How do you hold on to a surface where acidic side chains sit among nonpolar ones, with loops rich in glycine and proline around them? A binder has to cover the nonpolar parts without leaving buried polar groups short of partners. That was the problem posed by this site on a bacterial ChrR-like cupin domain-containing protein, and the binder was an antibody Fv. All the structures and outcomes here were computed, and none was measured in an experiment.

The target sequence was: MPKPELEFHTPSEEWSSAGTPGIWDRRLSHDPDTGDTTAFQRYEPGAASAPVVITHDFWEEVILLDGDLHDITAARTFTAGMYACRPPCMPHGPYRSETGCLMFVTTRY

The starting antibody was: VH: QVQLVESGGGVVQPGRSLRLSCAASGFTFSISDMHWVRQAPGKGLEWVAVIKFGDGKKYSVDSVKGRFTISRDNSKNTLFLQMNSLRAEDTAVYYCAKPGRTRSPEYKLGVWGQGTTVTVSS VL: QSVLTQPPSVSAAPGQKVTISCSGSSSIGEEFVASWYQQLPGTAPKLLIYDNKFRPSGIPDRFSGSKSGTSTTLGITGLQTGDEADYYCGTADVYKDIFVFGGGTKLTVL

This is the structural model for those sequences.
């Protein structure tokens, strides 16, 4: 089944743990056959991903909607309006956010 | 269409070696982590080992460290488990498994093979 | 060293509801992400619930998952005799790069 056909609506307010303290996903849409997902991701102020470089087997696109995200490996801080497009296997992060942040994320297999 | 097929199980004496294979199809094998899980007769599931894609790092349960080695051949879409110094407690059905297609693939084993039986007896 | 603890068995009549608990040890943390597996007699396990509450394609909605803190629960409604199986919870420990299962729960449908 593809992602559902949904017009403008108020999405669920439910946040689910991303497996690391202070990092949360809020699913907007999902294709259960492919795994393709659209979500918000939020870092609480001071939250950090696990202390390892991240790789994954999906395409990921991200736009930073609010706040700051620091890439520890690159020693660079990203801010609202910035965009990332990550092919499968691309190493990135780990990250931390001093003030917290909100991202719009797509995952495509 | 994702398919995992284990082979290489059998009956062996303690102290001997055995190599298990898992033939994979229907997905891009080279960019998937791959796992072995075992189940002793009448017992629960026990995770055994993983080989990570990318850097190829390997992790295993303490009870098999130094004896079992997980490996892969990406050109043949095949996962392996080399089992040395086998003991009676290694008797089990051995499954290969791969992660699910989600935002957090490491937290679940989405596809499983049918298993191959290893019996270690004197 | 059980990181995840399940009751060894549960039972209920056809058509009824049952829940199966899975309790994480204090070392696992409240942020752990649970998965559930069904193993029918004589078969390989299959993924039933992932990321605490979501169902893979083909799993009927009478199977549900929930999580509160270090405890997760599988719910099964409208029990059928074909649901008689062993059920396992599982999770990754990303800090040790390992995967763990609970001890399993045998469901009997009487």
């Amino acid at each position: 089944m593809p992602k559902p056909e949904l017009e403008f609506h108020t999405p669920s307010e439910e946040w689910s743990s991303a497996g690391t303290p202070g990092i949360w996903d809020r699913r907007l849409s999902h294709d259960p056959d492919t795994g393709d997902t659209t979500a918000f991701q939020r870092y609480e102020p001071g939250a950090a991903s696990a202390p390892v470089v991240i790789t994954h087997d999906f395409w990921e696109e991200v736009i930073l909607l609010d706040g700051d995200l620091h890439d520890i490996t690159a020693a660079r801080t990203f801010t609202a309006g910035m965009y990332a497009c990550r092919p499968p296997c691309m190493p990135h992060g780990p990250y931390r956010s001093e003030t917290g942040c909100l991202m719009f994320v797509t995952t495509r297999y | 269409q994702v398919q995992l097929v284990e082979s290489g199980g059998g009956v062996v004496q303690p102290g001997r070696s055995l190599r298990l294979s898992c033939a994979a199809s229907g997905f891009t094998f080279s960019i998937s982590d791959m796992h072995w899980v075992r189940q002793a007769p009448g017992k629960g599931l026990e995770w055994v080992a993983v080989i990570k894609f990318g850097d190829g790092k390997k992790y295993s349960v303490d009870s098999v460290k130094g004896r079992f080695t997980i490996s892969r051949d990406n050109s043949k879409n095949t996962l392996f488990l080399q089992m040395n110094s086998l003991r009676a407690e290694d008797t089990a059905v051995y499954y290969c498994a791969k992660p699910g297609r989600t935002r957090s693939p490491e937290y679940k084993l989405g596809v499983w093979g049918q298993g191959t039986t290893v019996t270690v007896s004197s | 060293q059980s990181v995840l603890t399940q009751p060894p068995s549960v039972s209920a009549a056809p058509g009824q509801k049952v829940t199966i608990s899975c309790s994480g040890s204090s070392s696992i943390g409240e942020e752990f992400v649970a998965s559930w597996y069904q193993q029918l007699p004589g078969t390989a396990p299959k993924l039933l619930i992932y990321d605490n509450k979501f169902r893979p394609s083909g799993i009927p909605d009478r199977f549900s998952g929930s999580k509160s803190g270090t405890s997760t629960t599988l719910g099964i409604t409208g029990l059928q005799t074909g649901d008689e199986a062993d059920y396992y919870c599982g999770t990754a420990d990303v800090y040790k790069d390992i995967f763990v299962f609970g001890g399993g729960t045998k469901l009997t449908v009487l």

Numbering runs sequentially along each chain. I will call antibody residues heavy or light; residues without either label belong to the target.

In the starting model, heavy R103 in CDR-H3 formed salt bridges with D25 and E60, lay against T37, V105 and T107, and hydrogen-bonded to T107. This design was the first baseline, meaning the best so far, on which each trial was built and judged.

Trial 1 made the replacements heavy R103W + light Y95H, and predicted affinity was far lower. No reliable pose emerged. Tryptophan could not have kept the arginine's salt bridges, which is a plausible cause, but light Y95 had rested on P51 and its replacement may have contributed.

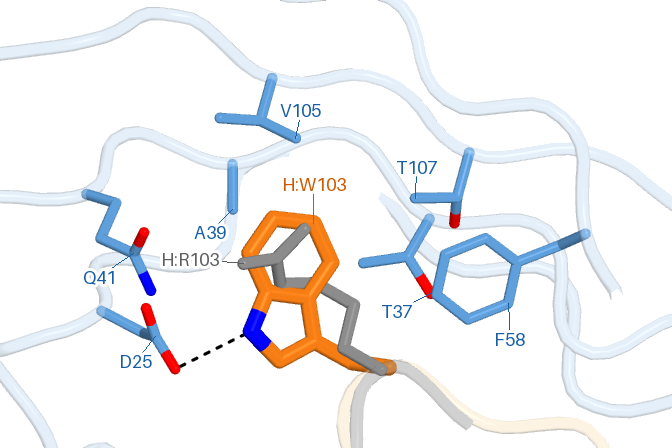
Heavy R103W is shown near target D25, T37, V105 and T107, with the old side chain gray, the new one orange and the target's residues blue. Dashes in these pictures mark polar contacts in a single prediction; the text counts only contacts that most of the models share.

With heavy R101N + light S57G, trial 2 came out behind in the prediction. Heavy R101 had lain against T34 and Y109, and light S57 had hydrogen-bonded to D33. The variant could not be placed with confidence, but asparagine's shorter reach and glycine's missing hydroxyl could each have mattered.

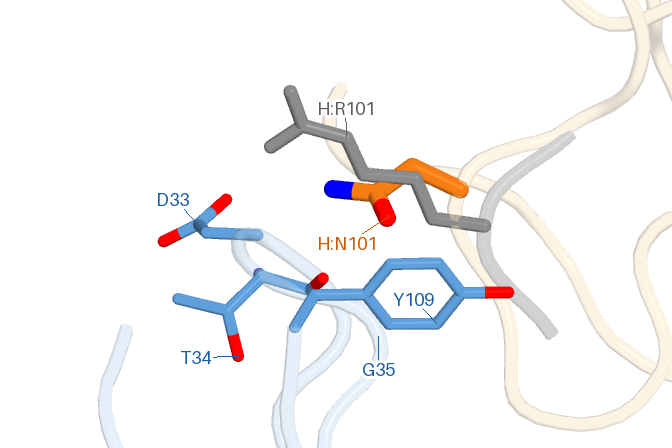
Heavy R101N is laid onto the baseline pose beside target D33, T34 and Y109.

Trial 3, heavy F53Y + light Y95E, left predicted binding about the same. Heavy F53 had covered T55, H56, D57 and C89; in a shifted pose, the tyrosine leaned on T55 and hydrogen-bonded to its backbone. Light E95 left P51 and only grazed P21. Elsewhere, gains such as heavy D55 meeting V52 may have offset losses such as heavy Y107's hydrogen bond to the G19 backbone. Neither replacement was kept.

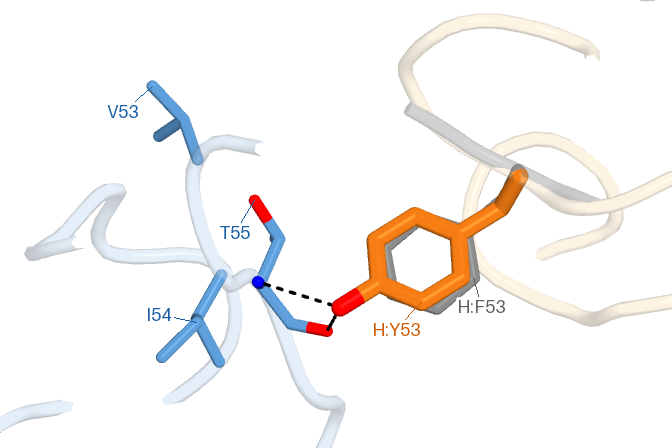
Heavy F53Y appears beside target V53, I54 and T55, with the old binder laid onto the new pose.

Trial 4 combined heavy I31N + heavy P105D, and the modelled interaction got much weaker. The isoleucine had touched D57 and C89, and the proline had sat against F58. Without a dependable pose, I can only infer that polar side chains suited these contacts poorly, or that the loop needed proline's stiffness.

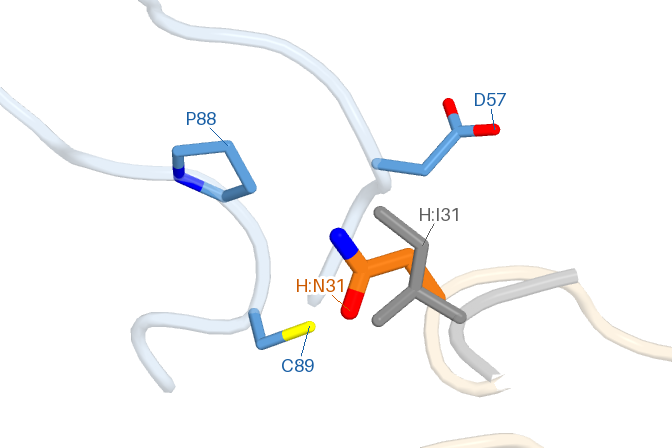
Heavy I31N is shown with target D57, P88 and C89.

In trial 5, heavy R101N + light Y95M was predicted to bind far more weakly. The old contacts with T34, Y109 and P51 were at stake, and the new arrangement was uncertain. The drop exceeded that of trial 2, hinting that the replacement paired with heavy R101N mattered too.

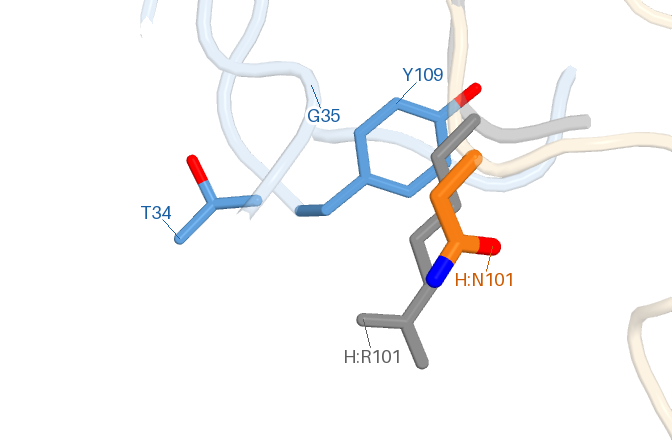
Heavy R101N is overlaid on the baseline pose near target T34, G35 and Y109.

Heavy F53P + heavy R101K, trial 6, finished about level in the prediction. Lysine kept the contacts with T34 and Y109, suggesting that another long, positive side chain could serve. Proline retained only C89 from the phenylalanine's patch, while heavy I31 picked up P88 and light K53 hydrogen-bonded to S16. The baseline stayed.

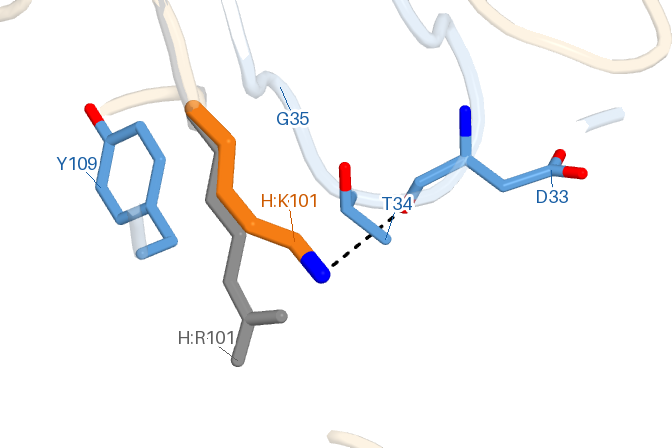
Heavy R101K is drawn among target D33, T34, G35 and Y109.

Trial 7 brought heavy G100R + light Y95P, which was predicted to diminish binding sharply. Heavy G100 had just brushed Y109, and light Y95 had met P51. No convincing pose was found; arginine may have crowded the heavy loop, or proline may have distorted the light one.

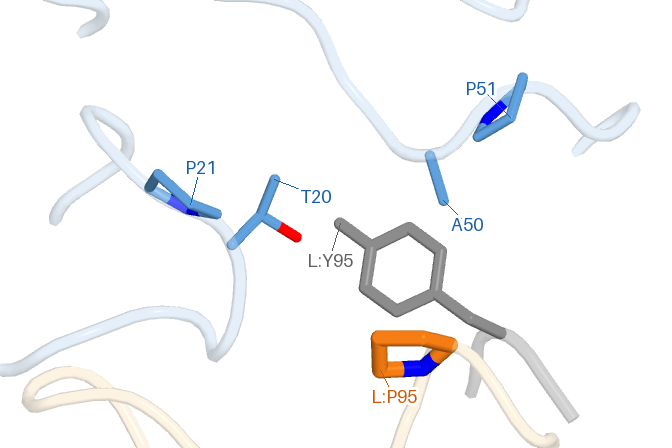
Light Y95P is shown near target T20, P21, A50 and P51.

For trial 8, heavy R101K + heavy Y107S, predicted affinity was much lower. The pose was unresolved. Because the lysine had been tolerated in trial 6, suspicion fell on the serine, which removed the ring lying on G19 and was probably too short to hydrogen-bond to its backbone.

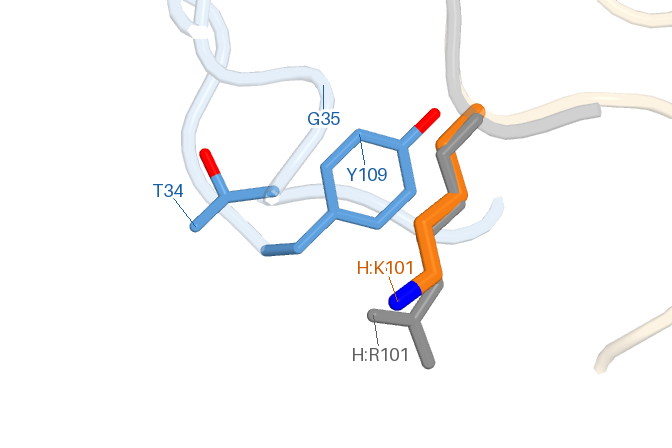
Heavy R101K appears next to target T34, G35 and Y109.

Trial 9 brought heavy S104Y + light F54L and came out far ahead in the prediction. The serine had scarcely reached A18, whereas tyrosine lay against A18 and D25 and hydrogen-bonded to D25 and Q41. It appeared to fill space while satisfying the polar groups there. Light L54 kept the contact with R27 and added H30, and light Y95 gained T20. The credit could not be divided, and both replacements entered the baseline.

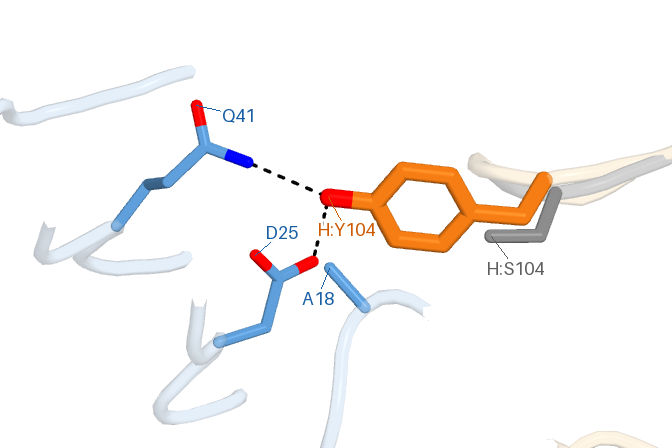
Heavy S104Y is shown with target A18, D25 and Q41.

With heavy Y104W + light V33L in trial 10, the modelled interaction got weaker. Tryptophan kept the contacts with A18 and D25 but lost the hydrogen bond to Q41, perhaps because its ring NH can only donate, whereas a hydroxyl can also accept. Light V33 had skimmed S17, A18 and G19; leucine skimmed only S17. Light L54 also lost H30.

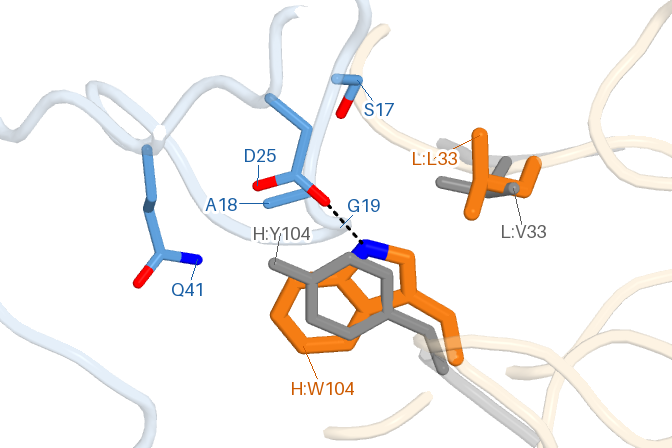
Heavy Y104W + light V33L is drawn with target S17, A18, G19, D25 and Q41.

Trial 11, heavy G100L + heavy T102N, fell far behind in the prediction. Heavy G100 had been close to Y109, and the backbone of heavy T102 had hydrogen-bonded to it. No trustworthy pose remained. Taken with trial 7, this suggested little tolerance for bulk at heavy position 100, although neither trial isolated it.

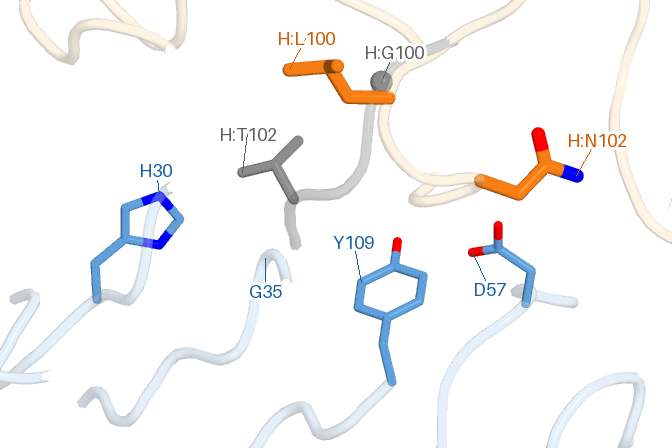
Heavy G100L + heavy T102N is laid onto the baseline pose near target H30, G35, D57 and Y109.

In trial 12, light E31Y + light D97E was predicted to boost binding. Light Y31 preserved the backbone hydrogen bond to S17 and the contacts with T20 and P21, and traded G19 for W24. An aromatic ring plausibly suited proline and tryptophan neighbours better than a carboxylate had. Light E97, like the aspartate, only grazed V52. Both replacements were carried forward.

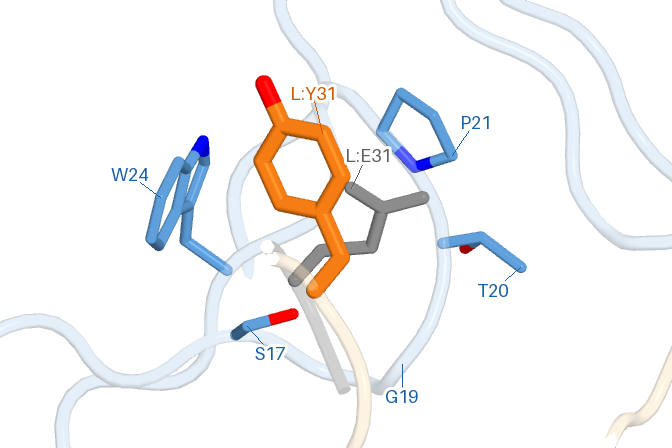
Light E31Y appears alongside target S17, G19, T20, P21 and W24.

Trial 13 combined heavy T102G + heavy Y107F and was predicted to bind more tightly. Glycine kept the backbone hydrogen bond to Y109, which needed no side chain. Phenylalanine still lay on G19 despite giving up the hydrogen bond, suggesting that the ring was what counted. Heavy R101 gained a hydrogen bond to the T34 backbone, possibly because glycine let the loop adjust. This became the baseline.

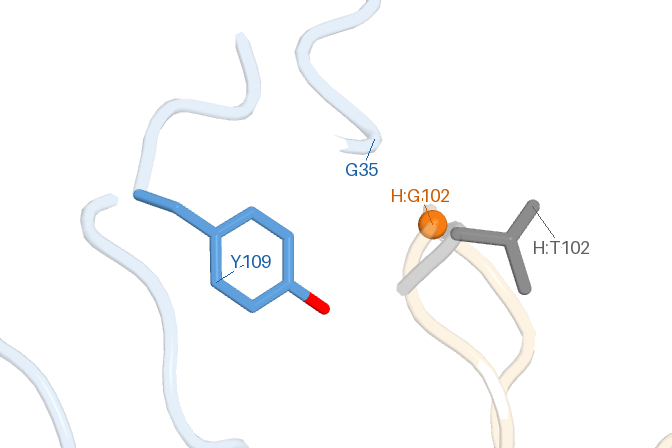
Heavy T102G is shown beside target G35 and Y109.

Trial 14 made heavy R101L + heavy Y104W, and predicted affinity was far lower. The model offered no reliable pose. Leucine lacked the reach and polar tip of the arginine that had engaged T34 and Y109, and tryptophan had missed Q41 in trial 10, so both may have contributed.

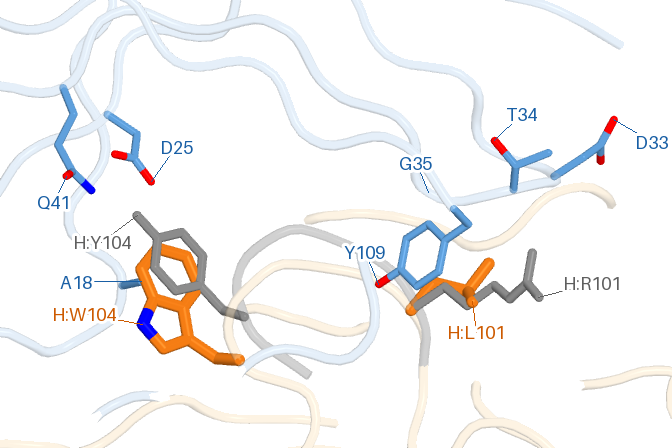
Heavy R101L + heavy Y104W is drawn with target A18, D25, T34, Q41 and Y109.

The best design was therefore that of trial 13, far ahead of the start in the prediction and with a confidently modelled interface. It carried heavy T102G + S104Y + Y107F and light E31Y + F54L + D97E.

Its sequence was: VH: QVQLVESGGGVVQPGRSLRLSCAASGFTFSISDMHWVRQAPGKGLEWVAVIKFGDGKKYSVDSVKGRFTISRDNSKNTLFLQMNSLRAEDTAVYYCAKPGRGRYPEFKLGVWGQGTTVTVSS VL: QSVLTQPPSVSAAPGQKVTISCSGSSSIGEYFVASWYQQLPGTAPKLLIYDNKLRPSGIPDRFSGSKSGTSTTLGITGLQTGDEADYYCGTADVYKEIFVFGGGTKLTVL

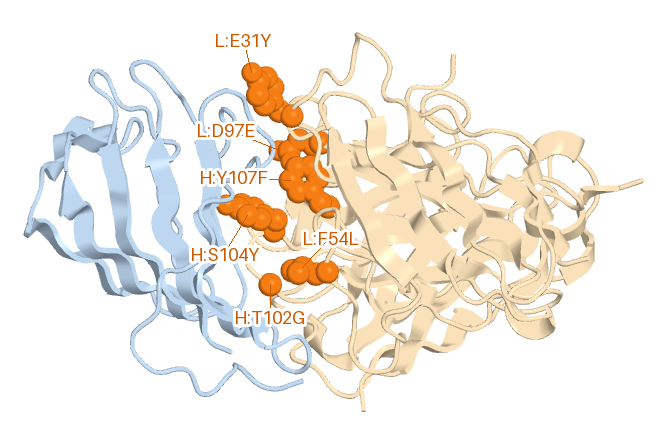
The whole final complex is shown with the target pale blue, the binder pale orange and the side chains that differ from the start as orange spheres.

So what did this target want? Every replacement came paired with another, so the answer is an inference. The predictions favored an interface centred on CDR-H3: arginine at heavy 103 for D25 and E60, tyrosine at heavy 104 for D25 and Q41, and a long, positive side chain at heavy 101 along T34 and Y109. They favored glycine at heavy 100 and 102, and a ring at heavy 107 over G19. Around that centre, they favored an aromatic at light 31 against P21 and W24, and leucine at light 54 beside R27 and H30.

Heavy 53 appeared more forgiving, and the evidence at light 95 was mixed. The changes to avoid, as far as the predictions went, were bulk at heavy 100, shorter neutral side chains at heavy 101, tryptophan at heavy 103 or 104, loss of the ring at heavy 107, and polar replacements for the nonpolar heavy I31 and heavy P105.